# Side-chain replacements in a nanobody against a Solirubrobacter protein

The target is a DUF4878 domain-containing protein from Solirubrobacter.

Target sequence: MRRAFLAAPVIALLVSGCGTAQEASDTQFKDTEQQQVAKVVDELSTAAARGNTEKICNDILASQLKTEIKNAGSDCVTEIDRVIKDASDYDLDVTDVKVTGTSATAKVQQGDDTKNIATFSFIKEKGAWRASALGGA

Starting nanobody, numbered sequentially: QVQLVESGGGLVQAEGSLRLSCLVSGDFSSFNPMGWYRQAPGKQREFVARIGAFGKTTYADSVRGRFTISKDNSKKTLYLQMGSLQPEDTAVYYCRLEAYITYWGQGTQVTVSS

Here is the predicted structure of the unmutated complex.
């Protein structure tokens, strides 16, 4: 599996510095629901790297997780900004996805350490997959 | 309000093992980093282990390779698996949650006899 990607003509990759994790994740999984879950992780990785906290809060997080963040004493945008800046490594690589009905989990590697893999949880809300929990075992 | 309740401490012989648990109740999210700290008598509280928002774990040098931090989001529980325990590991162990403000548990005593 790869963090580099896809290489099928060398000339076609001329913008090597801006390949999207979304495209690589989409080709790893044949099941449509698995592809959609992997795309959420790729979008989280990209949004975190760009500091796009609005994208994360509005489009990536499940409604229950947003409510938990808000009830913990701050608004979503403020808390996500703090957490993203603390994390500092936004390279998230999906290594496995399991879908069960409207719930899913993904194994996500953070950075280059192949032993640093966590479980992310997802729920489907109104036709879209959303992250419901991060960083689990 | 958030409450952190540690459990699993106790008396153990050197080279033994313990597993600490920290149950989180109240309003928090899996996005919040969590960790373990410890304080031995007469010393300042020191860092032991941390798990970040995306699941990256970090450890103090003194415990690396012997301790493992993990969390179970479904049980709202943070764990510290402690192995190869030495008398120098004797301390009160505190769970920490890094939400909008920082929350601490009241601690659990770990005593390692030689």
């Amino acid at each position: 599996m790869r963090r580099a990607f896809l290489a099928a003509p060398v000339i076609a990759l001329l913008v090597s510095g801006c390949g999207t994790a979304q495209e690589a994740s989409d080709t790893q999984f044949k099941d449509t629901e698995q592809q959609q879950v992997a795309k959420v992780v790729d979008e989280l990785s990209t949004a975190a790297a760009r500091g796009n906290t609005e994208k994360i809060c509005n489009d990536i997080l499940a409604s229950q997780l947003k409510t938990e963040i808000k009830n913990a004493g701050s608004d979503c945008v403020t808390e996500i900004d703090r957490v993203i800046k603390d994390a500092s490594d936004y390279d998230l690589d999906v290594t496995d996805v399991k879908v069960t009905g409207t719930s899913a989990t993904a194994k996500v590697q953070q950075g280059d350490d192949t032993k640093n893999i966590a479980t992310f949880s997802f729920i489907k809300e109104k036709g879209a997959w959303r992250a419901s929990a991060l960083g689990g075992a | 309000q958030v409450q952190l309740v540690e459990s699993g401490g106790g008396l153990v012989q050197a080279e033994g093992s313990l597993r600490l648990s920290c149950l989180v109740s109240g309003d928090f999210s899996s996005f919040n980093p969590m960790g373990w700290y410890r304080q031995a008598p007469g010393k300042q509280r020191e860092f032991v282990a941390r798990i970040g928002a995306f699941g990256k774990t970090t450890y103090a040098d003194s415990v690396r390779g012997r301790f493992t931090i993990s969390k179970d989001n479904s049980k709202k529980t943070l764990y510290l698996q402690m192995g190869s325990l030495q008398p120098e590991d004797t301390a009160v162990y505190y769970c920490r949650l890094e939400a909008y403000i920082t929350y601490w548990g009241q601690g659990t005593q770990v005593t390692v006899s030689s």

All structures and binding effects described here are computed predictions, not measurements.

## Phenylalanine in place of Arg50

Would phenylalanine in place of the binder's Arg50, in CDR2, be a gain or a loss for binding? A predicted loss against the reference, meaning the best design so far, here the starting nanobody. Arg50 forms a salt bridge with target Asp86. The uncharged ring cannot replace it and finds no stable partner, which probably explains the setback.

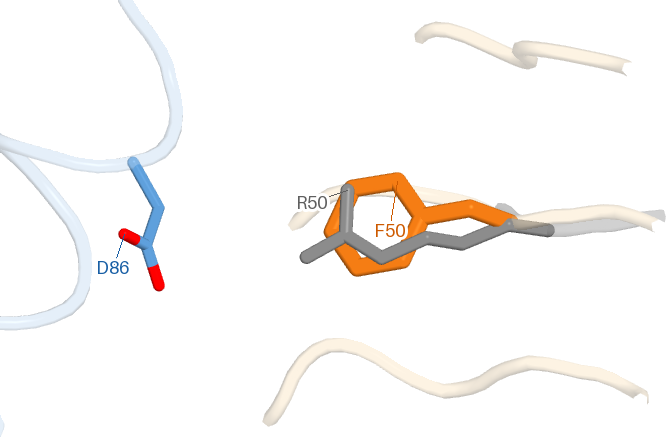
Phenylalanine in place of Arg50 near target Asp86, with the old side chain gray, the new one orange and target residues blue. Each close-up shows one of several predicted models, with close polar atoms joined by dashes; a bond that most other predictions lack is treated as absent in the text.

## Tyrosine in place of Asn32

Does tyrosine in place of Asn32, in CDR1, weaken the interaction? No, the modelled interaction tightens. Asparagine only grazes Glu79 and Arg82 on a target helix. The longer tyrosine hydrogen-bonds to Glu79 and lies against both it and Val83, apparently suiting this partly charged, partly nonpolar surface. This candidate becomes the reference.

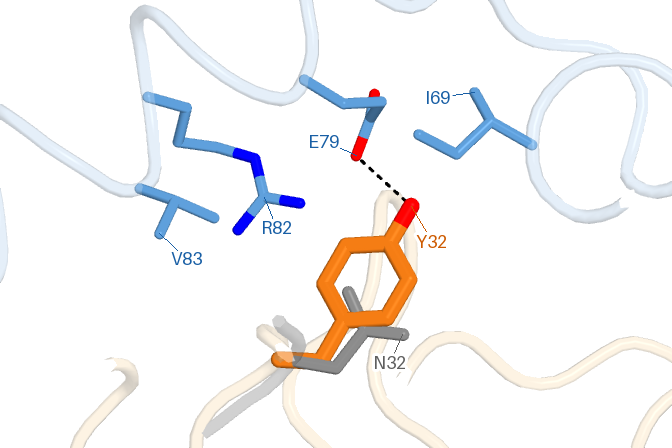
Tyrosine in place of Asn32, with target Ile69, Glu79, Arg82 and Val83.

## Tryptophan in place of Asp27, glutamate in place of Phe54

Would tryptophan at CDR1 position 27 with glutamate at CDR2 position 54 be a step backward? Yes, predicted binding worsens sharply, and the candidate cannot be placed reliably. Asp27 only brushes target Glu68, whereas Phe54 nestles against target Ala87, Leu92, Gln110, Phe120 and Leu134. A charge in that largely hydrophobic patch is the likelier cause, though the pair cannot be separated.

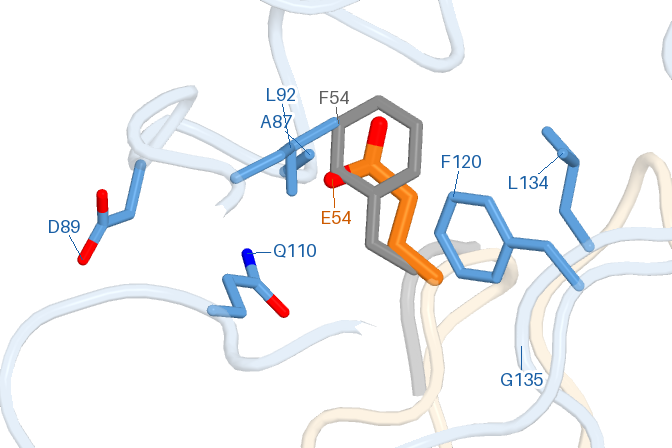
Glutamate in place of Phe54, overlaid on the reference pose, with target Ala87, Leu92, Gln110, Phe120 and Leu134.

## Leucine in place of Ser29

Should leucine in place of Ser29, in CDR1, be considered a gain-of-binding variant? No, the predicted effect is neutral. Serine skims target Leu65, Glu68 and Ile69, and leucine presses against the last two. Additional packing appears elsewhere, but binder Tyr32 loses its hydrogen bond to target Glu79 and its contact with Val83, so the changes may cancel. Ser29 stays.

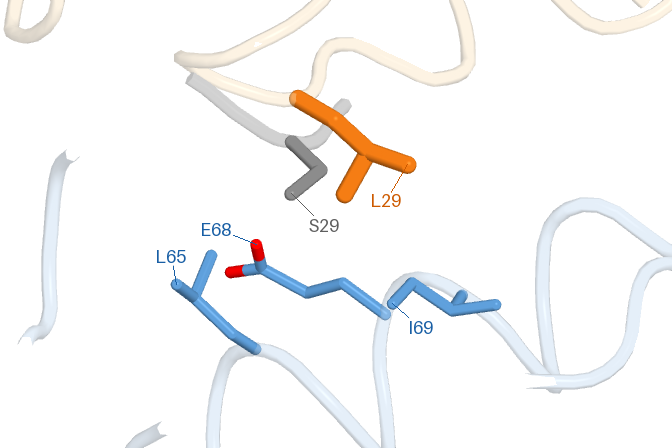
Leucine in place of Ser29, with target Leu65, Glu68 and Ile69.

## Glutamine in place of Phe54

Would glutamine in place of the binder's Phe54 be a gain or a loss? A large predicted loss, leaving no trustworthy pose. Even without a charge, a flexible amide seems a poor substitute for the ring against target Leu92, Phe120 and Leu134.

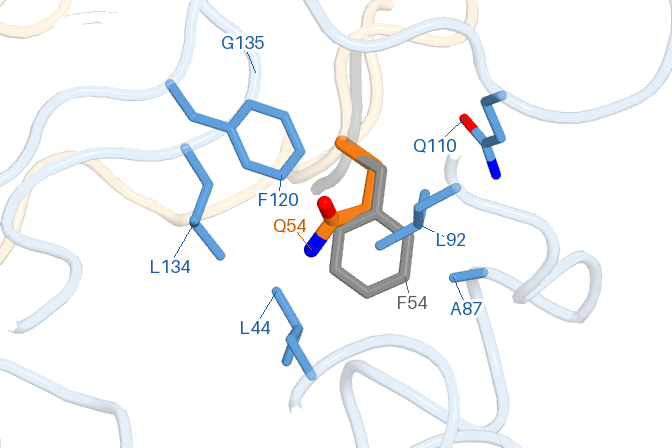
Glutamine in place of Phe54, overlaid on the reference pose, with target Leu44, Ala87, Leu92, Phe120 and Leu134.

## Glycine in place of Ala99

Does glycine in place of Ala99, in CDR3, weaken the interaction? No, the computed interaction is essentially unaffected. Both residues hydrogen-bond to target Arg82 through the backbone, so the methyl group appears dispensable. The reference is unchanged.

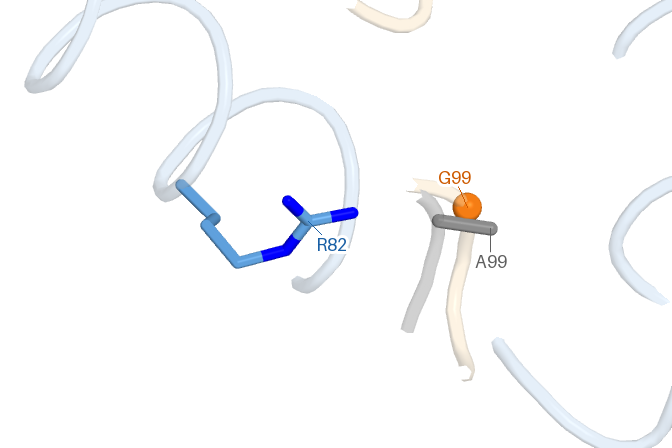
Glycine in place of Ala99, with target Arg82.

## Asparagine in place of Phe31

Would asparagine in place of Phe31, in CDR1, be a step backward? Yes, expected binding falls steeply, and the binder's placement becomes uncertain. Phe31 sits among target Ile69, Ile80, Val83 and Leu134. A small polar amide probably cannot fill this wholly hydrophobic cluster.

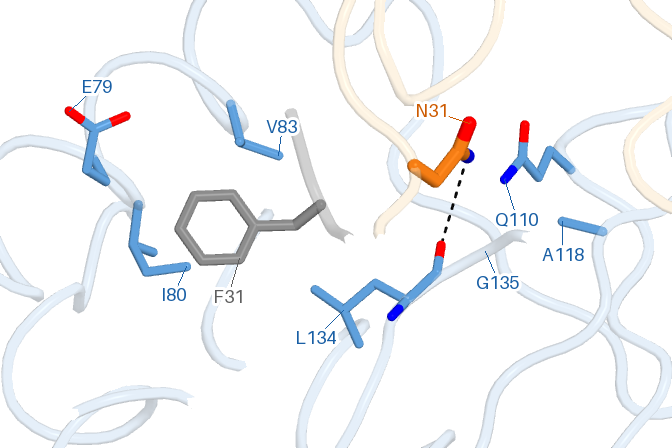
Asparagine in place of Phe31, with target Ile80, Val83 and Leu134.

## Serine in place of Ala99

Should serine in place of the binder's Ala99 count as a gain-of-binding variant? No, modelled binding is about the same. The backbone bond to target Arg82 persists. Binder Tyr100 gains contacts with target Ser74 and Glu79, while binder Tyr32 loses touch with target Val83. Ala99 stays.

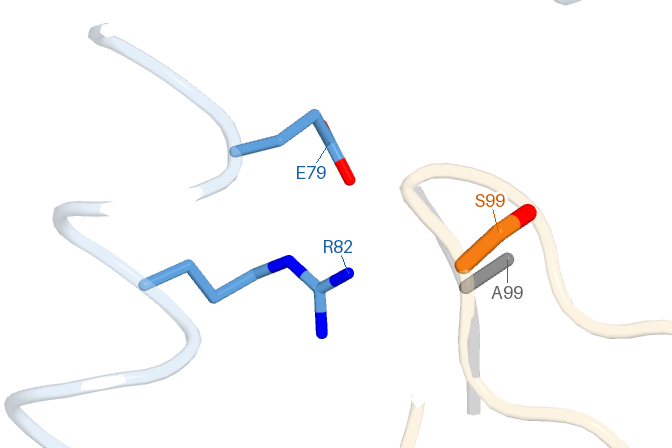
Serine in place of Ala99, with target Glu79 and Arg82.

## Phenylalanine in place of Ala53, serine in place of Lys56

Would phenylalanine at position 53 with serine at 56, both in CDR2, be a gain or a loss? A predicted loss. Alanine scarcely reaches the target, while the new ring meets target Ile80, Val83, Ile84 and Leu134. Serine keeps lysine's backbone bond to target Gln110. However, binder Phe54 trades target Leu134 for Leu44 and Tyr90. The added ring may crowd its neighbor, but neither replacement can be blamed alone.

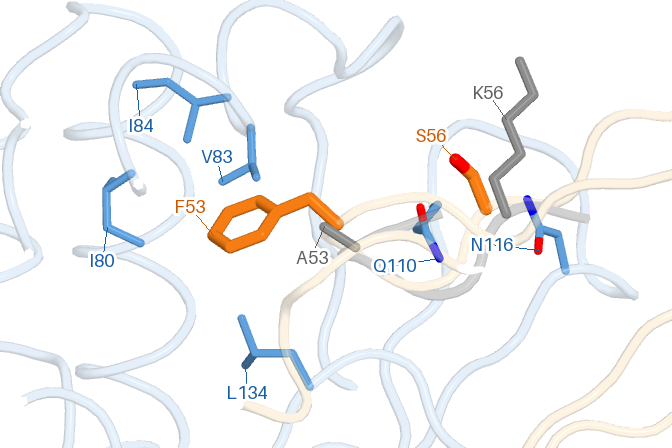
Phenylalanine in place of Ala53 and serine in place of Lys56, with target Ile80, Val83, Ile84, Gln110 and Leu134.

## Threonine in place of Pro33

Does threonine in place of Pro33, in CDR1, weaken the interaction? Yes, severely, in the prediction. Proline only grazes target Asp86, and threonine makes no lasting contact. Yet binder Tyr32 loses its bond to target Glu79 and its packing with Val83, and framework Lys71 loses a hydrogen bond to target Leu134. Proline's rigidity may hold the loop in shape.

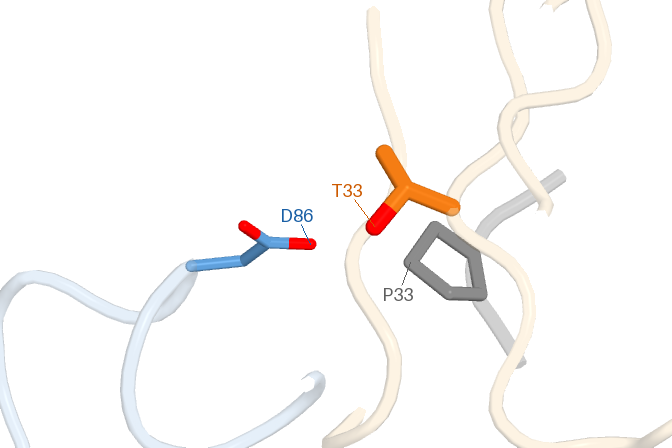
Threonine in place of Pro33, with target Asp86.

## Alanine in place of Arg50, tyrosine in place of Phe54

Would alanine at binder position 50 with tyrosine at 54 be a step backward? Yes, predicted binding is far worse, with no dependable pose. Alanine cannot form the salt bridge to target Asp86, and tyrosine adds a hydroxyl to the ring that fits the hydrophobic patch. Either or both could be responsible.

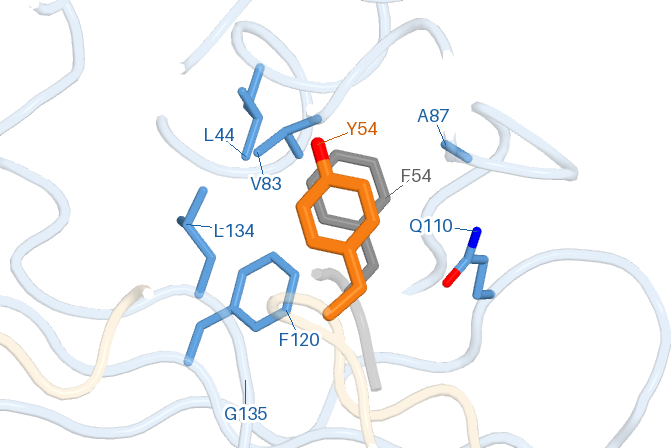
Tyrosine in place of Phe54, with target Leu44, Val83, Ala87, Phe120 and Leu134.

## Glycine in place of Ile101

Should glycine in place of Ile101, in CDR3, be considered a gain-of-binding variant? Yes, it is predicted to gain binding. Neither residue steadily touches the target, so direct contacts do not explain this. Binder Tyr100 gains a backbone bond to target Glu79, perhaps through added loop flexibility, although binder Lys56 loses its bond to target Gln110. This candidate becomes the reference.

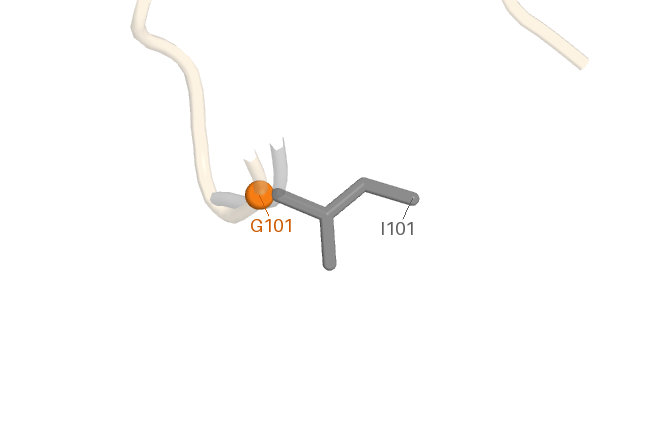
Glycine in place of Ile101, with no target residue close enough to draw.

## Serine in place of Phe28, alanine in place of Ser30

Would serine at position 28 with alanine at 30, both in CDR1, be a gain or a loss? A predicted gain. Phe28 rests on target Ala72, whereas serine hydrogen-bonds to target Glu68 through both backbone and side chain. Ala30 keeps the old contact with target Ala133 and the backbone bond to Leu134, and adds packing against Leu65. Either replacement could contribute, and both enter the reference.

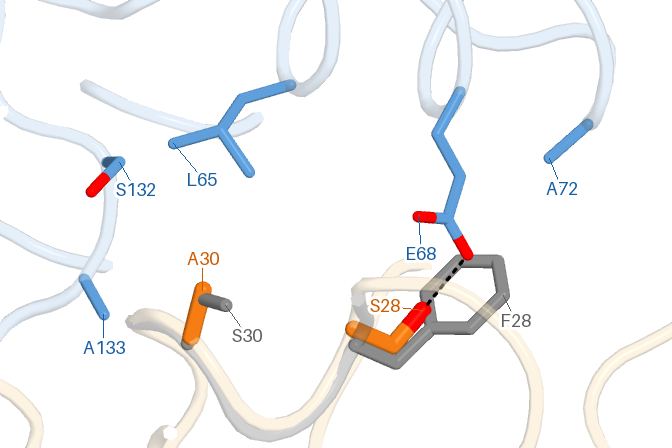
Serine in place of Phe28 and alanine in place of Ser30, with target Leu65, Glu68, Ala72 and Ala133.

## Arginine in place of Tyr100

Does arginine in place of Tyr100, in CDR3, weaken the interaction? No, the modelled interaction is largely unaffected. Tyrosine's packing against target Ala72, Ser74 and Glu79 disappears, but the backbone bond to Glu79 survives, suggesting that the backbone matters more here. Tyr100 stays.

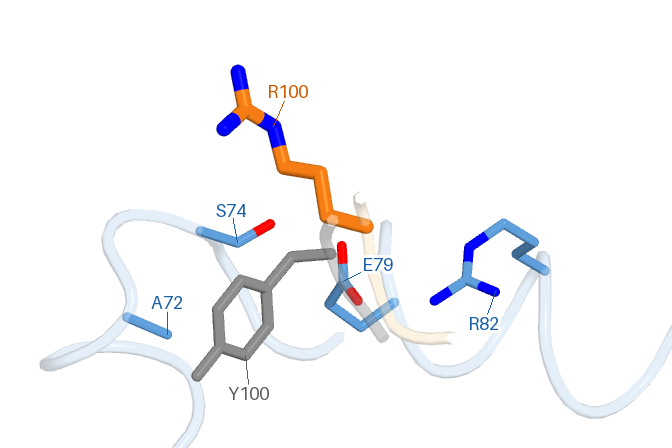
Arginine in place of Tyr100, with target Ala72, Ser74, Glu79 and Arg82.

## Arginine in place of Asp27, asparagine in place of Phe54

Would arginine at binder position 27 with asparagine at 54 be a step backward? Yes, a large one in predicted binding, and no convincing pose emerges. Asp27 now touches target Leu65 and bonds through its backbone to Glu68, despite their like charges. Arginine might relieve that repulsion, but any benefit is hidden, probably because asparagine cannot cover the hydrophobic patch as Phe54 does.

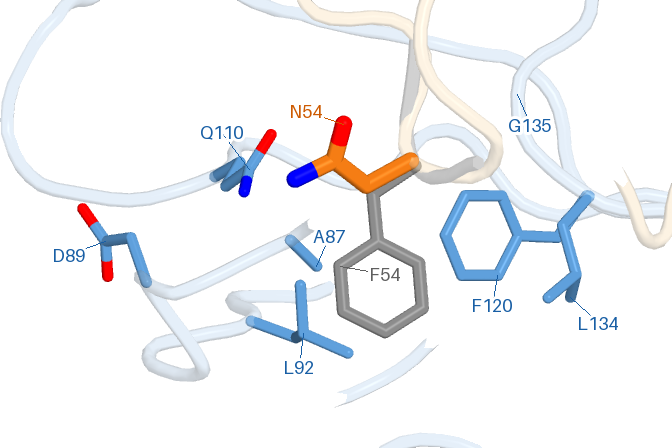
Asparagine in place of Phe54, overlaid on the reference pose, with target Ala87, Leu92, Gln110, Phe120 and Leu134.

## Aspartate in place of Tyr32

Should aspartate in place of the binder's Tyr32 count as a gain-of-binding variant? No, it is expected to lose binding heavily. It forms a salt bridge with target Arg82, but gives up tyrosine's hydrogen bond and packing and puts a negative charge beside target Glu79. Binder Asp27 also loses its contacts. These costs apparently outweigh the bridge.

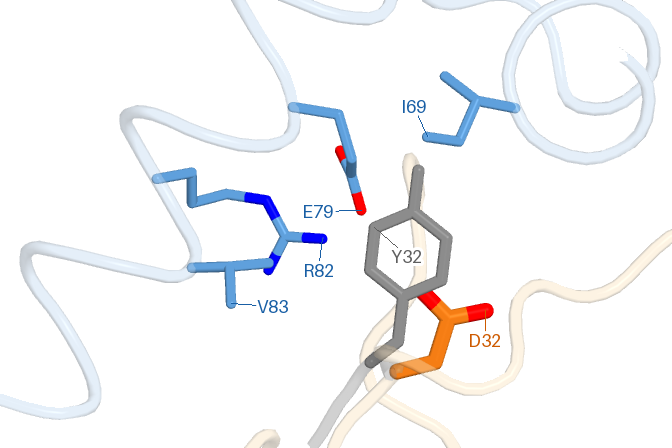
Aspartate in place of Tyr32, with target Ile69, Glu79, Arg82 and Val83.

## Tyrosine in place of Phe54

Would tyrosine in place of the binder's Phe54, on its own, be a gain or a loss? A predicted loss, though milder than with glutamine. The ring keeps the same target partners, but binder Glu98 and Ala99 lose their backbone bonds to target Arg82. The hydroxyl may be awkward to accommodate, shifting the binder. Phe54 stays.

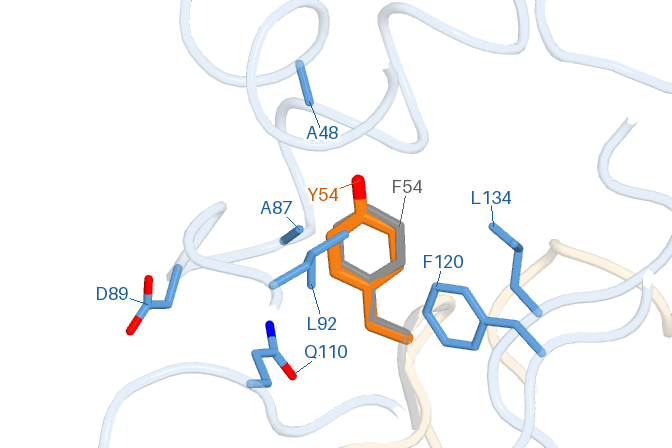
Tyrosine in place of Phe54, with target Ala87, Leu92, Gln110, Phe120 and Leu134.

## The resulting design and the target's preferences

The best design carries Ser28, Ala30, Tyr32 and Gly101. It is predicted to bind far better than the starting nanobody, with a confidently modelled interface.

Final sequence: QVQLVESGGGLVQAEGSLRLSCLVSGDSSAFYPMGWYRQAPGKQREFVARIGAFGKTTYADSVRGRFTISKDNSKKTLYLQMGSLQPEDTAVYYCRLEAYGTYWGQGTQVTVSS

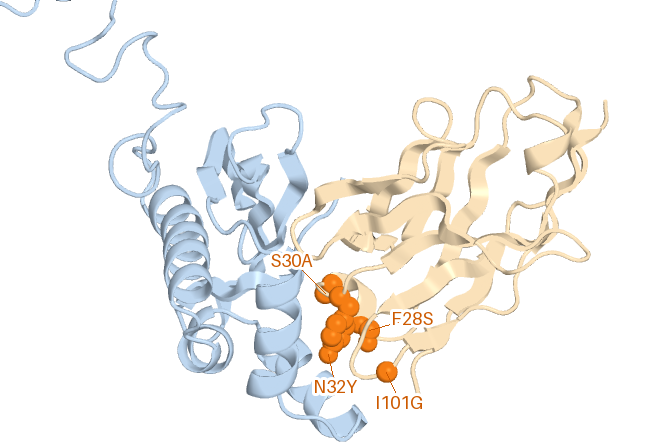
The final complex, with the target pale blue, the binder pale orange and side chains that differ from the start as orange spheres.

The predictions favor phenylalanine at binder positions 31 and 54, filling hydrophobic patches on either side of target Leu134. Along the adjoining target helix, they favor binder Tyr32 against Glu79 and Val83, and binder Arg50 paired with Asp86. They also favor Pro33 and Gly101, probably for loop shape, and the small Ser28 and Ala30 together beside target Glu68 and Leu65. Binder positions 99 and 100 bond through the backbone and tolerate the replacements tried.

The predictions argue against polar groups at binder positions 31 and 54, even tyrosine's hydroxyl at 54, against a negative charge at 32, and against giving up Arg50 or Pro33. Extra hydrophobic contact brings no predicted benefit in the candidates where it comes at the expense of these anchors.